# Side-chain substitutions in a nanobody against an Hpt domain

A phenylalanine on a helix, set among aliphatic and acidic side chains, marks this site on an Hpt domain-containing protein from an Acidimicrobiia bacterium. Every structure and binding effect described here was predicted by a model, and none is an experimental result.

Target sequence: MEPVTTLVFNEESALAVVGGDREFLGTILGIFLEELPKAIETIDSAVANDDDDAVQKAAHKLKGEAGAIGAEAVAVAAKDLNDSARDRNIAAFSDQWAALRAEIERLIPVIQPYTG

Starting nanobody: QVQLVESGGGLVQAGGSLRLSCAASGNLSSMYVMGWYRQTPGSQRELVATILIRKGGGAGNTNYVDSVKGRFTISGDNAKNTVYLQMSSLKPEDTAVYYCNLADFEGGSFIFERYWGQGTQVTVSS

Co-folded model of the target and the binder:
């Protein structure tokens, strides 16, 4: 069994997106962190209401954003929730949201040092 | 399709102040980051300050490099697509060409295009 897990934060991938501009990466990560509480509130509310359309939209957005900044573990967890919402698998929402929320909480302290 | 025009550079005595302006023209999305970079000969461009601009929003997040904190203030005028860098307590080491930069966020995602101005010279004499 391989011990490899999806990276919490892939710095090399994130730096490639910004063309090696480490200071701009800090700006982008800062914006991501600022927007994150609203994303969490949106998904939490959508899951609580069994609103598969709202879950799909919010998870899809977070998947794309996390992927763009190298937050691979968040992106994977968001993809799982997005796929379940697309398939109307509401029974999976609670566990998948908890997993996604855990990955978000792991990510925050890893990327916060990059922000000014 | 986005053009940036800087102005406000010049020669100033140490301890003095200058205000740089950068006007953006073209089609911009509802969210973009504008900022100032500076460069001396033989060095890479250094980020100085950034500000997040949101259509219809108030002041967005600002960031500064440590060497200018407390001395420089970035602000924006959303109606004019213009940002300002108020530089105070200027030091000879602030001498550089200052470039405006804009990152336009497509569709509210973190996919973006970056644009640069032509630069404006700031010279601080001792």
């Amino acid at each position: 069994m391989e011990p490899v897990t999806t990276l919490v934060f892939n710095e090399e991938s994130a730096l490639a997106v910004v063309g090696g501009d480490r200071e701009f990466l800090g700006t982008i990560l800062g914006i991501f962190l600022e927007e994150l509480p609203k994303a969490i509130e949106t998904i939490d509310s959508a899951v609580a209401n069994d609103d598969d359309d709202a879950v799909q939209k919010a998870a899809h957005k977070l998947k794309g954003e996390a992927g763009a900044i190298g937050a691979e573990a968040v992106a994977v967890a968001a993809k799982d929730l997005n796929d379940s919402a697309r398939d109307r698998n509401i029974a999976a929402f609670s566990d998948q949201w908890a997993a996604l929320r855990a990955e978000i909480e792991r990510l925050i302290p890893v990327i916060q040092p990059y922000t000014g | 399709q986005v053009q940036l025009v800087e102005s406000g550079g010049g020669l100033v005595q140490a301890g003095g102040s200058l205000r740089l302006s950068c006007a953006a023209s073209g089609n911009l999305s509802s969210m973009y980051v504008m900022g100032w970079y500076r460069q001396t000969p033989g060095s890479q461009r250094e980020l100085v300050a950034t500000i997040l601009i949101r259509k219809g929003g108030g002041a967005g997040n600002t960031n500064y490099v440590d060497s200018v904190k407390g001395r420089f203030t970035i602000s924006g005028d959303n109606a004019k697509n213009t940002v300002y860098l108020q530089m105070s307590s200027l030091k000879p080491e602030d001498t550089a060409v200052y470039y405006c930069n804009l990152a336009d966020f497509e569709g509210g995602s973190f996919i973006f295009e970056r644009y640069w101005g032509q630069g404006t010279q700031v010279t601080v004499s001792s």

Numbering runs sequentially along each chain, not by an antibody scheme. At the start, the nanobody's Val33, Ala103, Phe112 and Arg114 surrounded that phenylalanine, target Phe24, while its Phe110 covered a largely hydrophobic patch. Its Arg114 and Arg54 formed salt bridges with target Asp21 and Glu35, respectively. Each variant was built on and compared with the current lead, initially the starting nanobody.

1. Leu52→Thr in CDR2 was predicted to strengthen binding and became the current lead. Both side chains rested against target Ile31. Binder Met31 now reached that isoleucine too, while binder Asn61 stopped packing against target Glu34. The shorter threonine may have let its neighbours settle around the isoleucine.

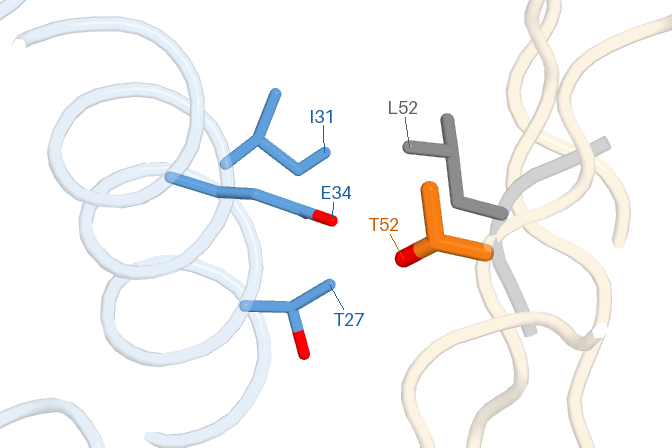
Leu52→Thr, with the old side chain in gray, the new one in orange, and target Thr27, Ile31 and Glu34 in blue. These views use one predicted model apiece and draw its polar contacts as dashes; the text counts only contacts that most of the models share.

2. Thr50→Asn in CDR2 was strongly favored by the calculation and was carried forward. Both residues hydrogen-bonded to target Thr27, and binder Phe105 gained contact with target Phe24. Asparagine's longer reach may have allowed the same bond with better packing nearby.

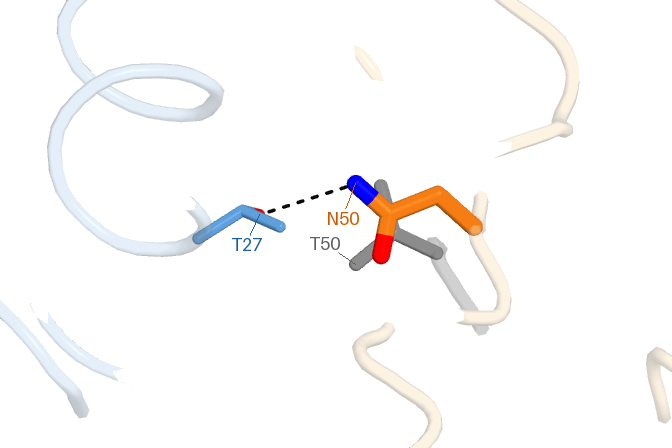
Thr50→Asn beside target Thr27.

3. Arg114→Ala in CDR3 was predicted to weaken binding greatly. Arginine had paired with target Asp21 and lain against target Phe24. Alanine offers neither the charge nor the reach, which probably explains why the variant could not be placed reliably on the target.

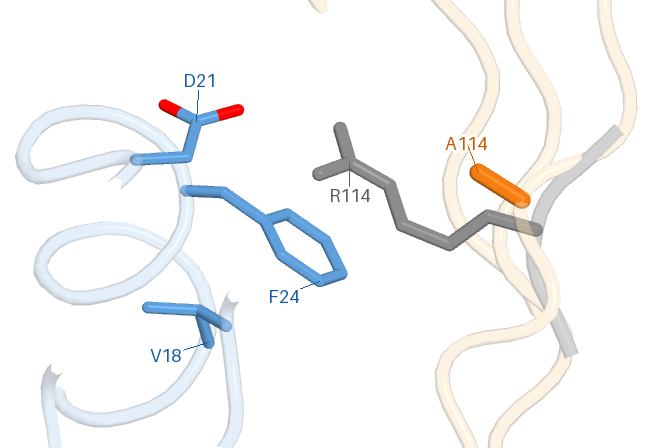
Arg114→Ala laid onto the earlier pose, with target Val18, Asp21 and Phe24.

4. Phe110→Leu in CDR3 left predicted binding about the same and was not kept. Phenylalanine had touched target Ile28, Ile31, Phe32, Glu65 and Ile69. Leucine gave up Ile31 and Ile69, but binder Phe105 picked up the former, perhaps compensating.

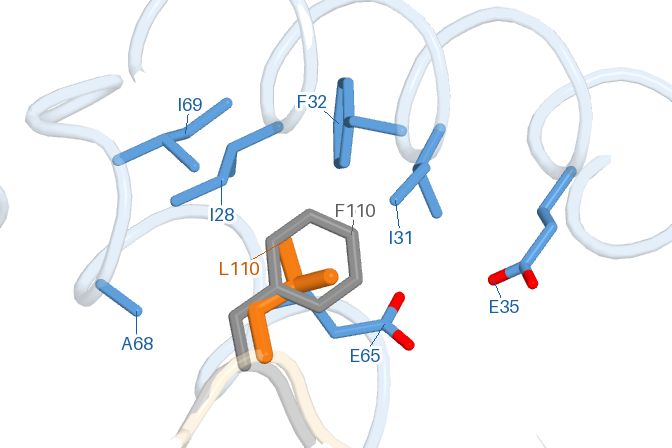
Phe110→Leu among target Ile28, Ile31, Phe32, Glu65 and Ile69.

5. Ser109→Gly in CDR3 made little difference to the calculation, and serine stayed. Serine had only grazed target Glu65, and glycine merely brushed target Gly64, Glu65 and Ala68, suggesting that the hydroxyl contributed little.

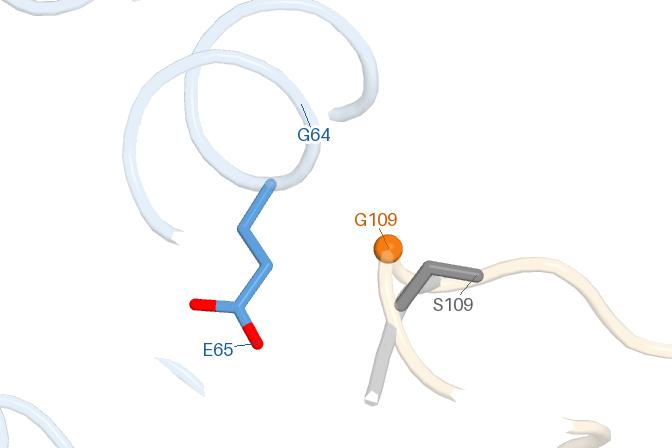
Ser109→Gly near target Gly64 and Glu65.

6. Asn50→Gly/Gly108→Leu/Ser109→Asn/Arg114→Lys was strongly disfavored by the calculation, and no dependable complex emerged. Positions 108 and 109 had made only glancing contact, whereas Asn50 had bonded to target Thr27 and Arg114 had engaged target Asp21 and Phe24. Glycine has no side chain, and lysine keeps arginine's charge without its flat guanidinium group, but no single cause was isolated.

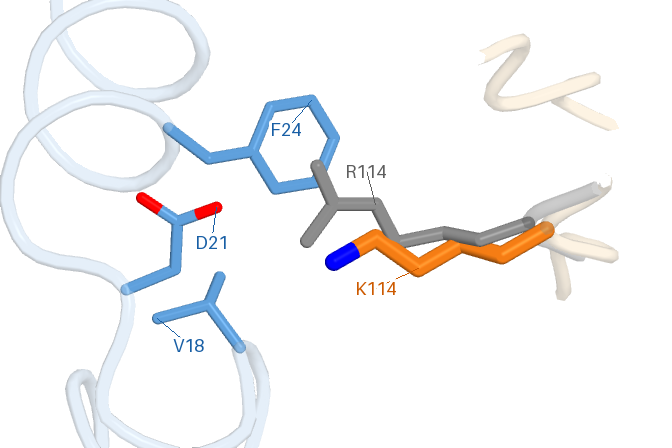
Arg114→Lys laid onto the earlier pose, with target Val18, Asp21 and Phe24.

7. Phe110→Met was predicted to bind about as well as the current lead, which remained in place. Methionine kept contact with target Ile28, Ile31, Glu65 and Ile69, losing Phe32. Like leucine, it suggested that this patch did not require an aromatic ring.

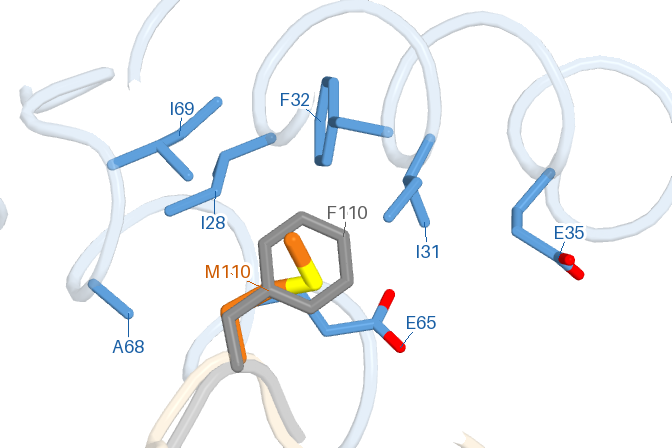
Phe110→Met among target Ile28, Ile31, Phe32, Glu65 and Ile69.

8. Thr52→Asn/Ala103→Gly/Phe110→Ile/Phe112→Leu was predicted to bind far more weakly. Asn52 still met target Ile31, but Gly103 scarcely reached target Phe24, Ile110 retained only target Glu65, and Leu112 held target Val17 while losing Phe24 and Ile28. The nanobody shifted, and its Asn61 lost a hydrogen bond to target Glu34. The combined loss of hydrophobic packing was a likely cause.

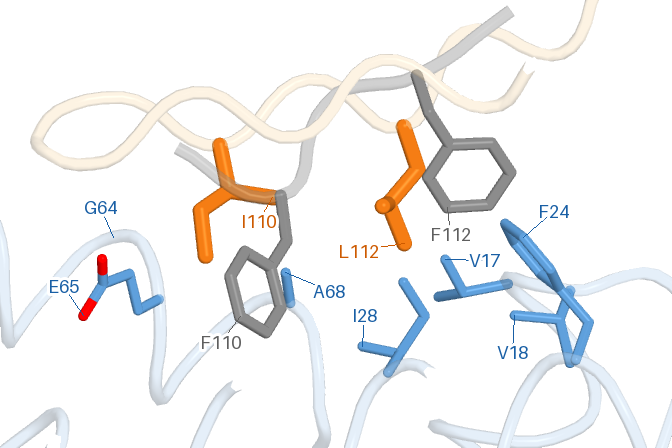
Phe110→Ile/Phe112→Leu with target Val17, Phe24, Ile28 and Glu65.

9. Arg54→Trp in CDR2 sharply weakened predicted binding. Arginine had formed salt bridges with target Glu34 and Glu35, whereas tryptophan simply lay against them. Neutral bulk apparently could not replace a positive charge beside this acidic pair.

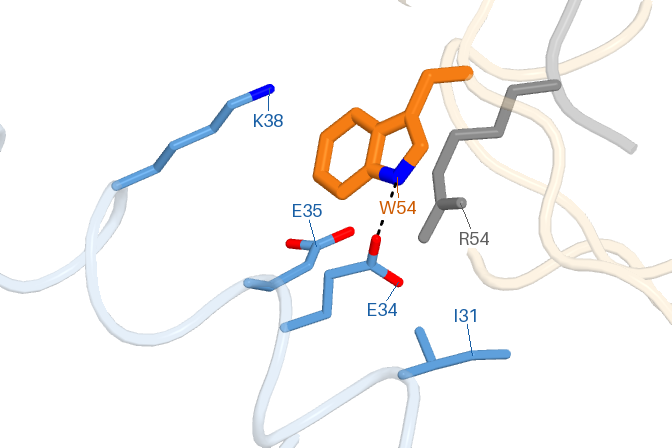
Arg54→Trp with target Ile31, Glu34, Glu35 and Lys38.

10. Arg54→His/Phe110→Trp/Phe112→Tyr/Arg114→Asp was heavily disfavored by the calculation, leaving its placement uncertain. Both salt-bridging arginines were gone, an acid replaced the partner of target Asp21, and two phenylalanines on hydrophobic surface became larger, more polar rings. Any of these could have contributed.

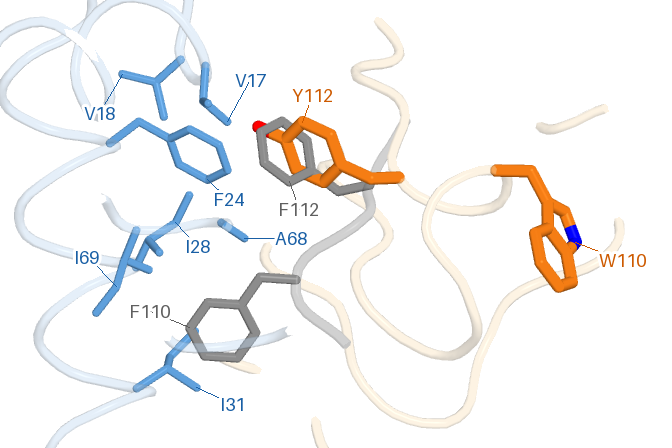
Phe110→Trp/Phe112→Tyr laid onto the earlier pose, with target Val17, Phe24, Ile28, Ile31 and Ile69.

11. Ala103→Arg in CDR3 was predicted to bind much more weakly, with no trustworthy binding mode. Alanine's methyl group had sat against target Phe24. A long, charged side chain probably could not fit among the other residues around that ring.

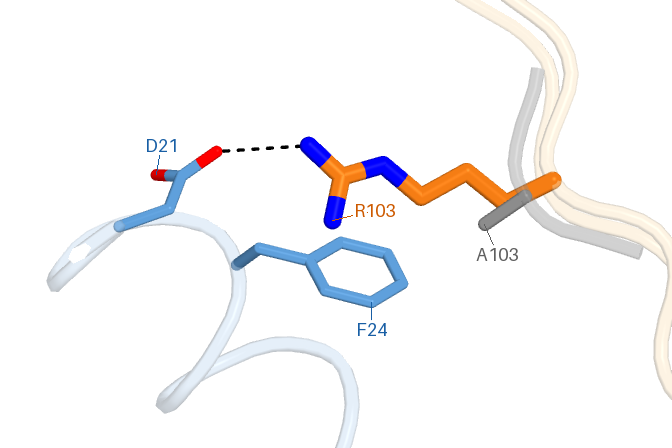
Ala103→Arg beside target Asp21 and Phe24.

12. Leu28→Ile/Tyr32→Thr/Met34→Val/Phe110→Leu was predicted to bind more tightly, and all four substitutions entered the current lead. The three CDR1 positions had no persistent target contact before or after, and Leu110 kept only target Phe32 and Glu65, so the contacts did not explain the gain. Because Phe110→Leu alone had been neutral, the CDR1 changes may have helped indirectly, perhaps through loop shape.

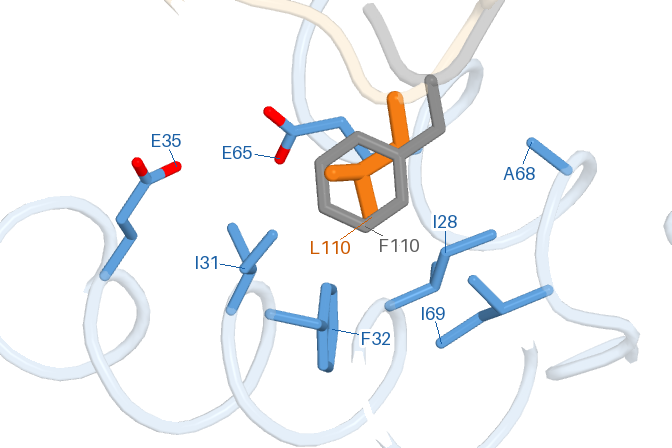
Phe110→Leu with target Ile28, Ile31, Phe32, Glu65 and Ile69.

13. Asn50→Thr/Asp104→Asn/Ser109→Gly/Leu110→Phe was predicted to weaken binding substantially. Phe110 regained its broad contacts, while position 104 stayed clear of the target and 109 remained marginal. Thr50, however, lost the hydrogen bond to target Thr27, and binder Phe105 left target Phe24. This mirrored variant 2, making position 50 the main suspect, though it was not isolated here.

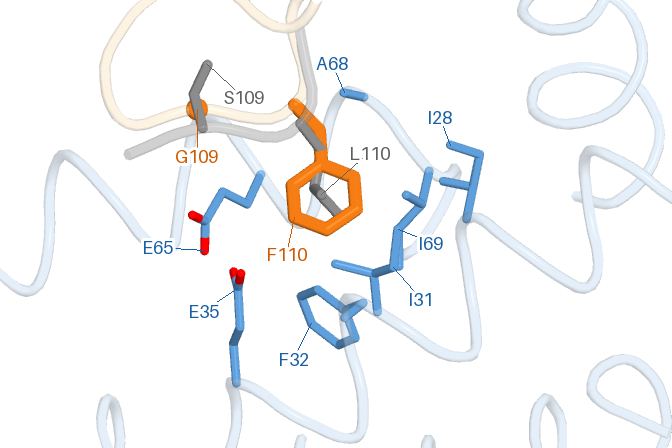
Ser109→Gly/Leu110→Phe with target Ile28, Ile31, Phe32, Glu65 and Ile69.

14. Val33→His in CDR1 was strongly disfavored by the calculation, which found no convincing arrangement for the complex. Valine had nestled against target Phe24 and Thr27, where histidine was plausibly too large, too polar or both.

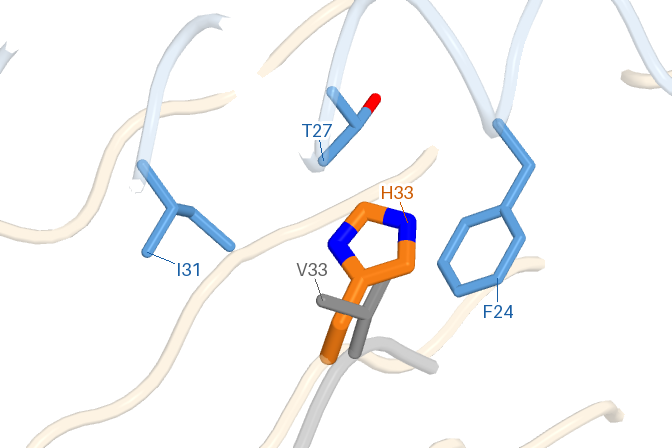
Val33→His beside target Phe24, Thr27 and Ile31.

15. Val33→Thr was predicted to bind far more weakly. Threonine preserved the contacts with target Phe24 and Thr27, binder Phe105 gained target Ile31, and binder Leu110 gained target Ile28 and Ile31, so contacts alone did not account for the result. Since threonine nearly matches valine in shape, the cost may have come from burying a hydroxyl against an aromatic ring.

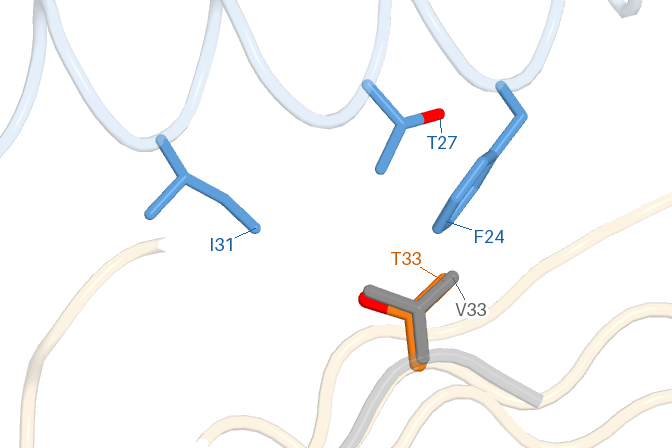
Val33→Thr beside target Phe24, Thr27 and Ile31.

16. Leu110→Gly caused a large drop in predicted binding. Leucine's packing against target Phe32 and Glu65 gave way to faint contact with target Glu65 and Ala68. Although this position had accepted several hydrophobic side chains, it seemed to need one, and glycine may also have loosened the loop.

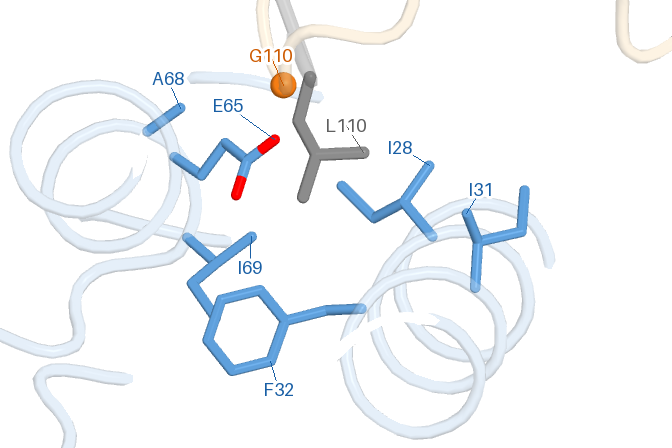
Leu110→Gly with target Phe32, Glu65, Ala68 and their neighbours.

17. Arg114→Glu was predicted to weaken binding severely. Glutamate kept neither the salt bridge to target Asp21 nor the contact with target Phe24. The nanobody moved, its Tyr37 stopped packing against target Asp21, and its Phe112 lost target Val17. Repulsion between the acids probably compounded the loss of arginine.

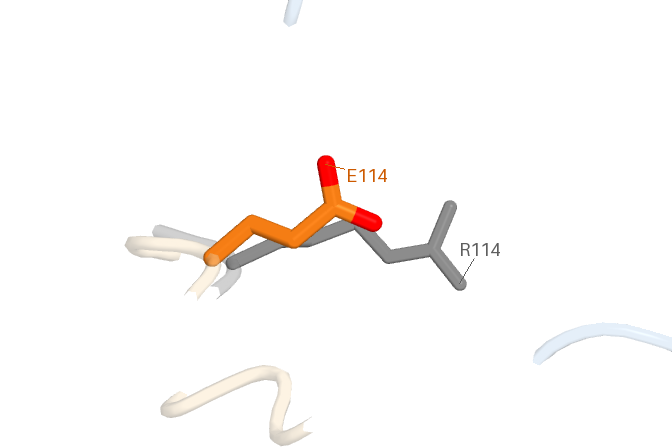
Arg114→Glu, with the earlier binder laid onto the new pose and no target residue close enough to draw.

Variant 12 was the best design overall and was predicted to bind far more tightly than the starting nanobody. It carried Leu28→Ile/Tyr32→Thr/Met34→Val/Thr50→Asn/Leu52→Thr/Phe110→Leu. Its interface was modelled with confidence and included a hydrogen bond from the backbone of binder Gly108 to target Lys61.

Final nanobody: QVQLVESGGGLVQAGGSLRLSCAASGNISSMTVVGWYRQTPGSQRELVANITIRKGGGAGNTNYVDSVKGRFTISGDNAKNTVYLQMSSLKPEDTAVYYCNLADFEGGSLIFERYWGQGTQVTVSS

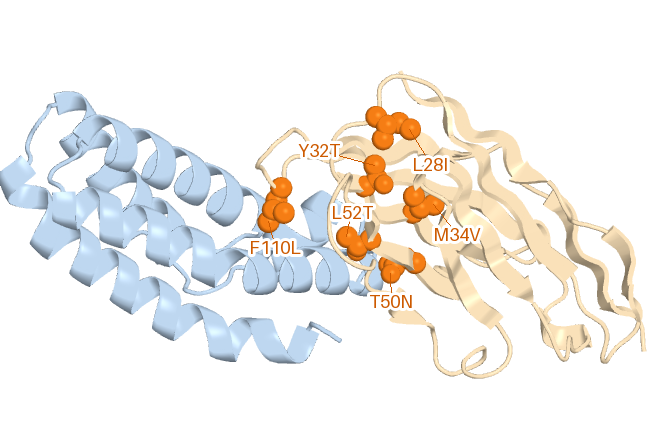
The final complex, with the target in pale blue, the nanobody in pale orange and side chains that differ from the start as orange spheres.

Against this target, the predictions favored a close nonpolar enclosure of its Phe24, built from binder Val33, Ala103, Phe105 and Phe112, with 33 hydrophobic and 103 small. They favored arginine at binder 114, serving target Asp21 and Phe24, and at binder 54, facing target Glu34 and Glu35. Asparagine at binder 50 suited target Thr27, and threonine at binder 52 suited target Ile31 better than leucine did. Binder position 110 called for a sizeable hydrophobic side chain, with phenylalanine, leucine and methionine about equal. The calculations argued against replacing either arginine, adding polarity or bulk at 33 or 103, and removing the side chain at 110.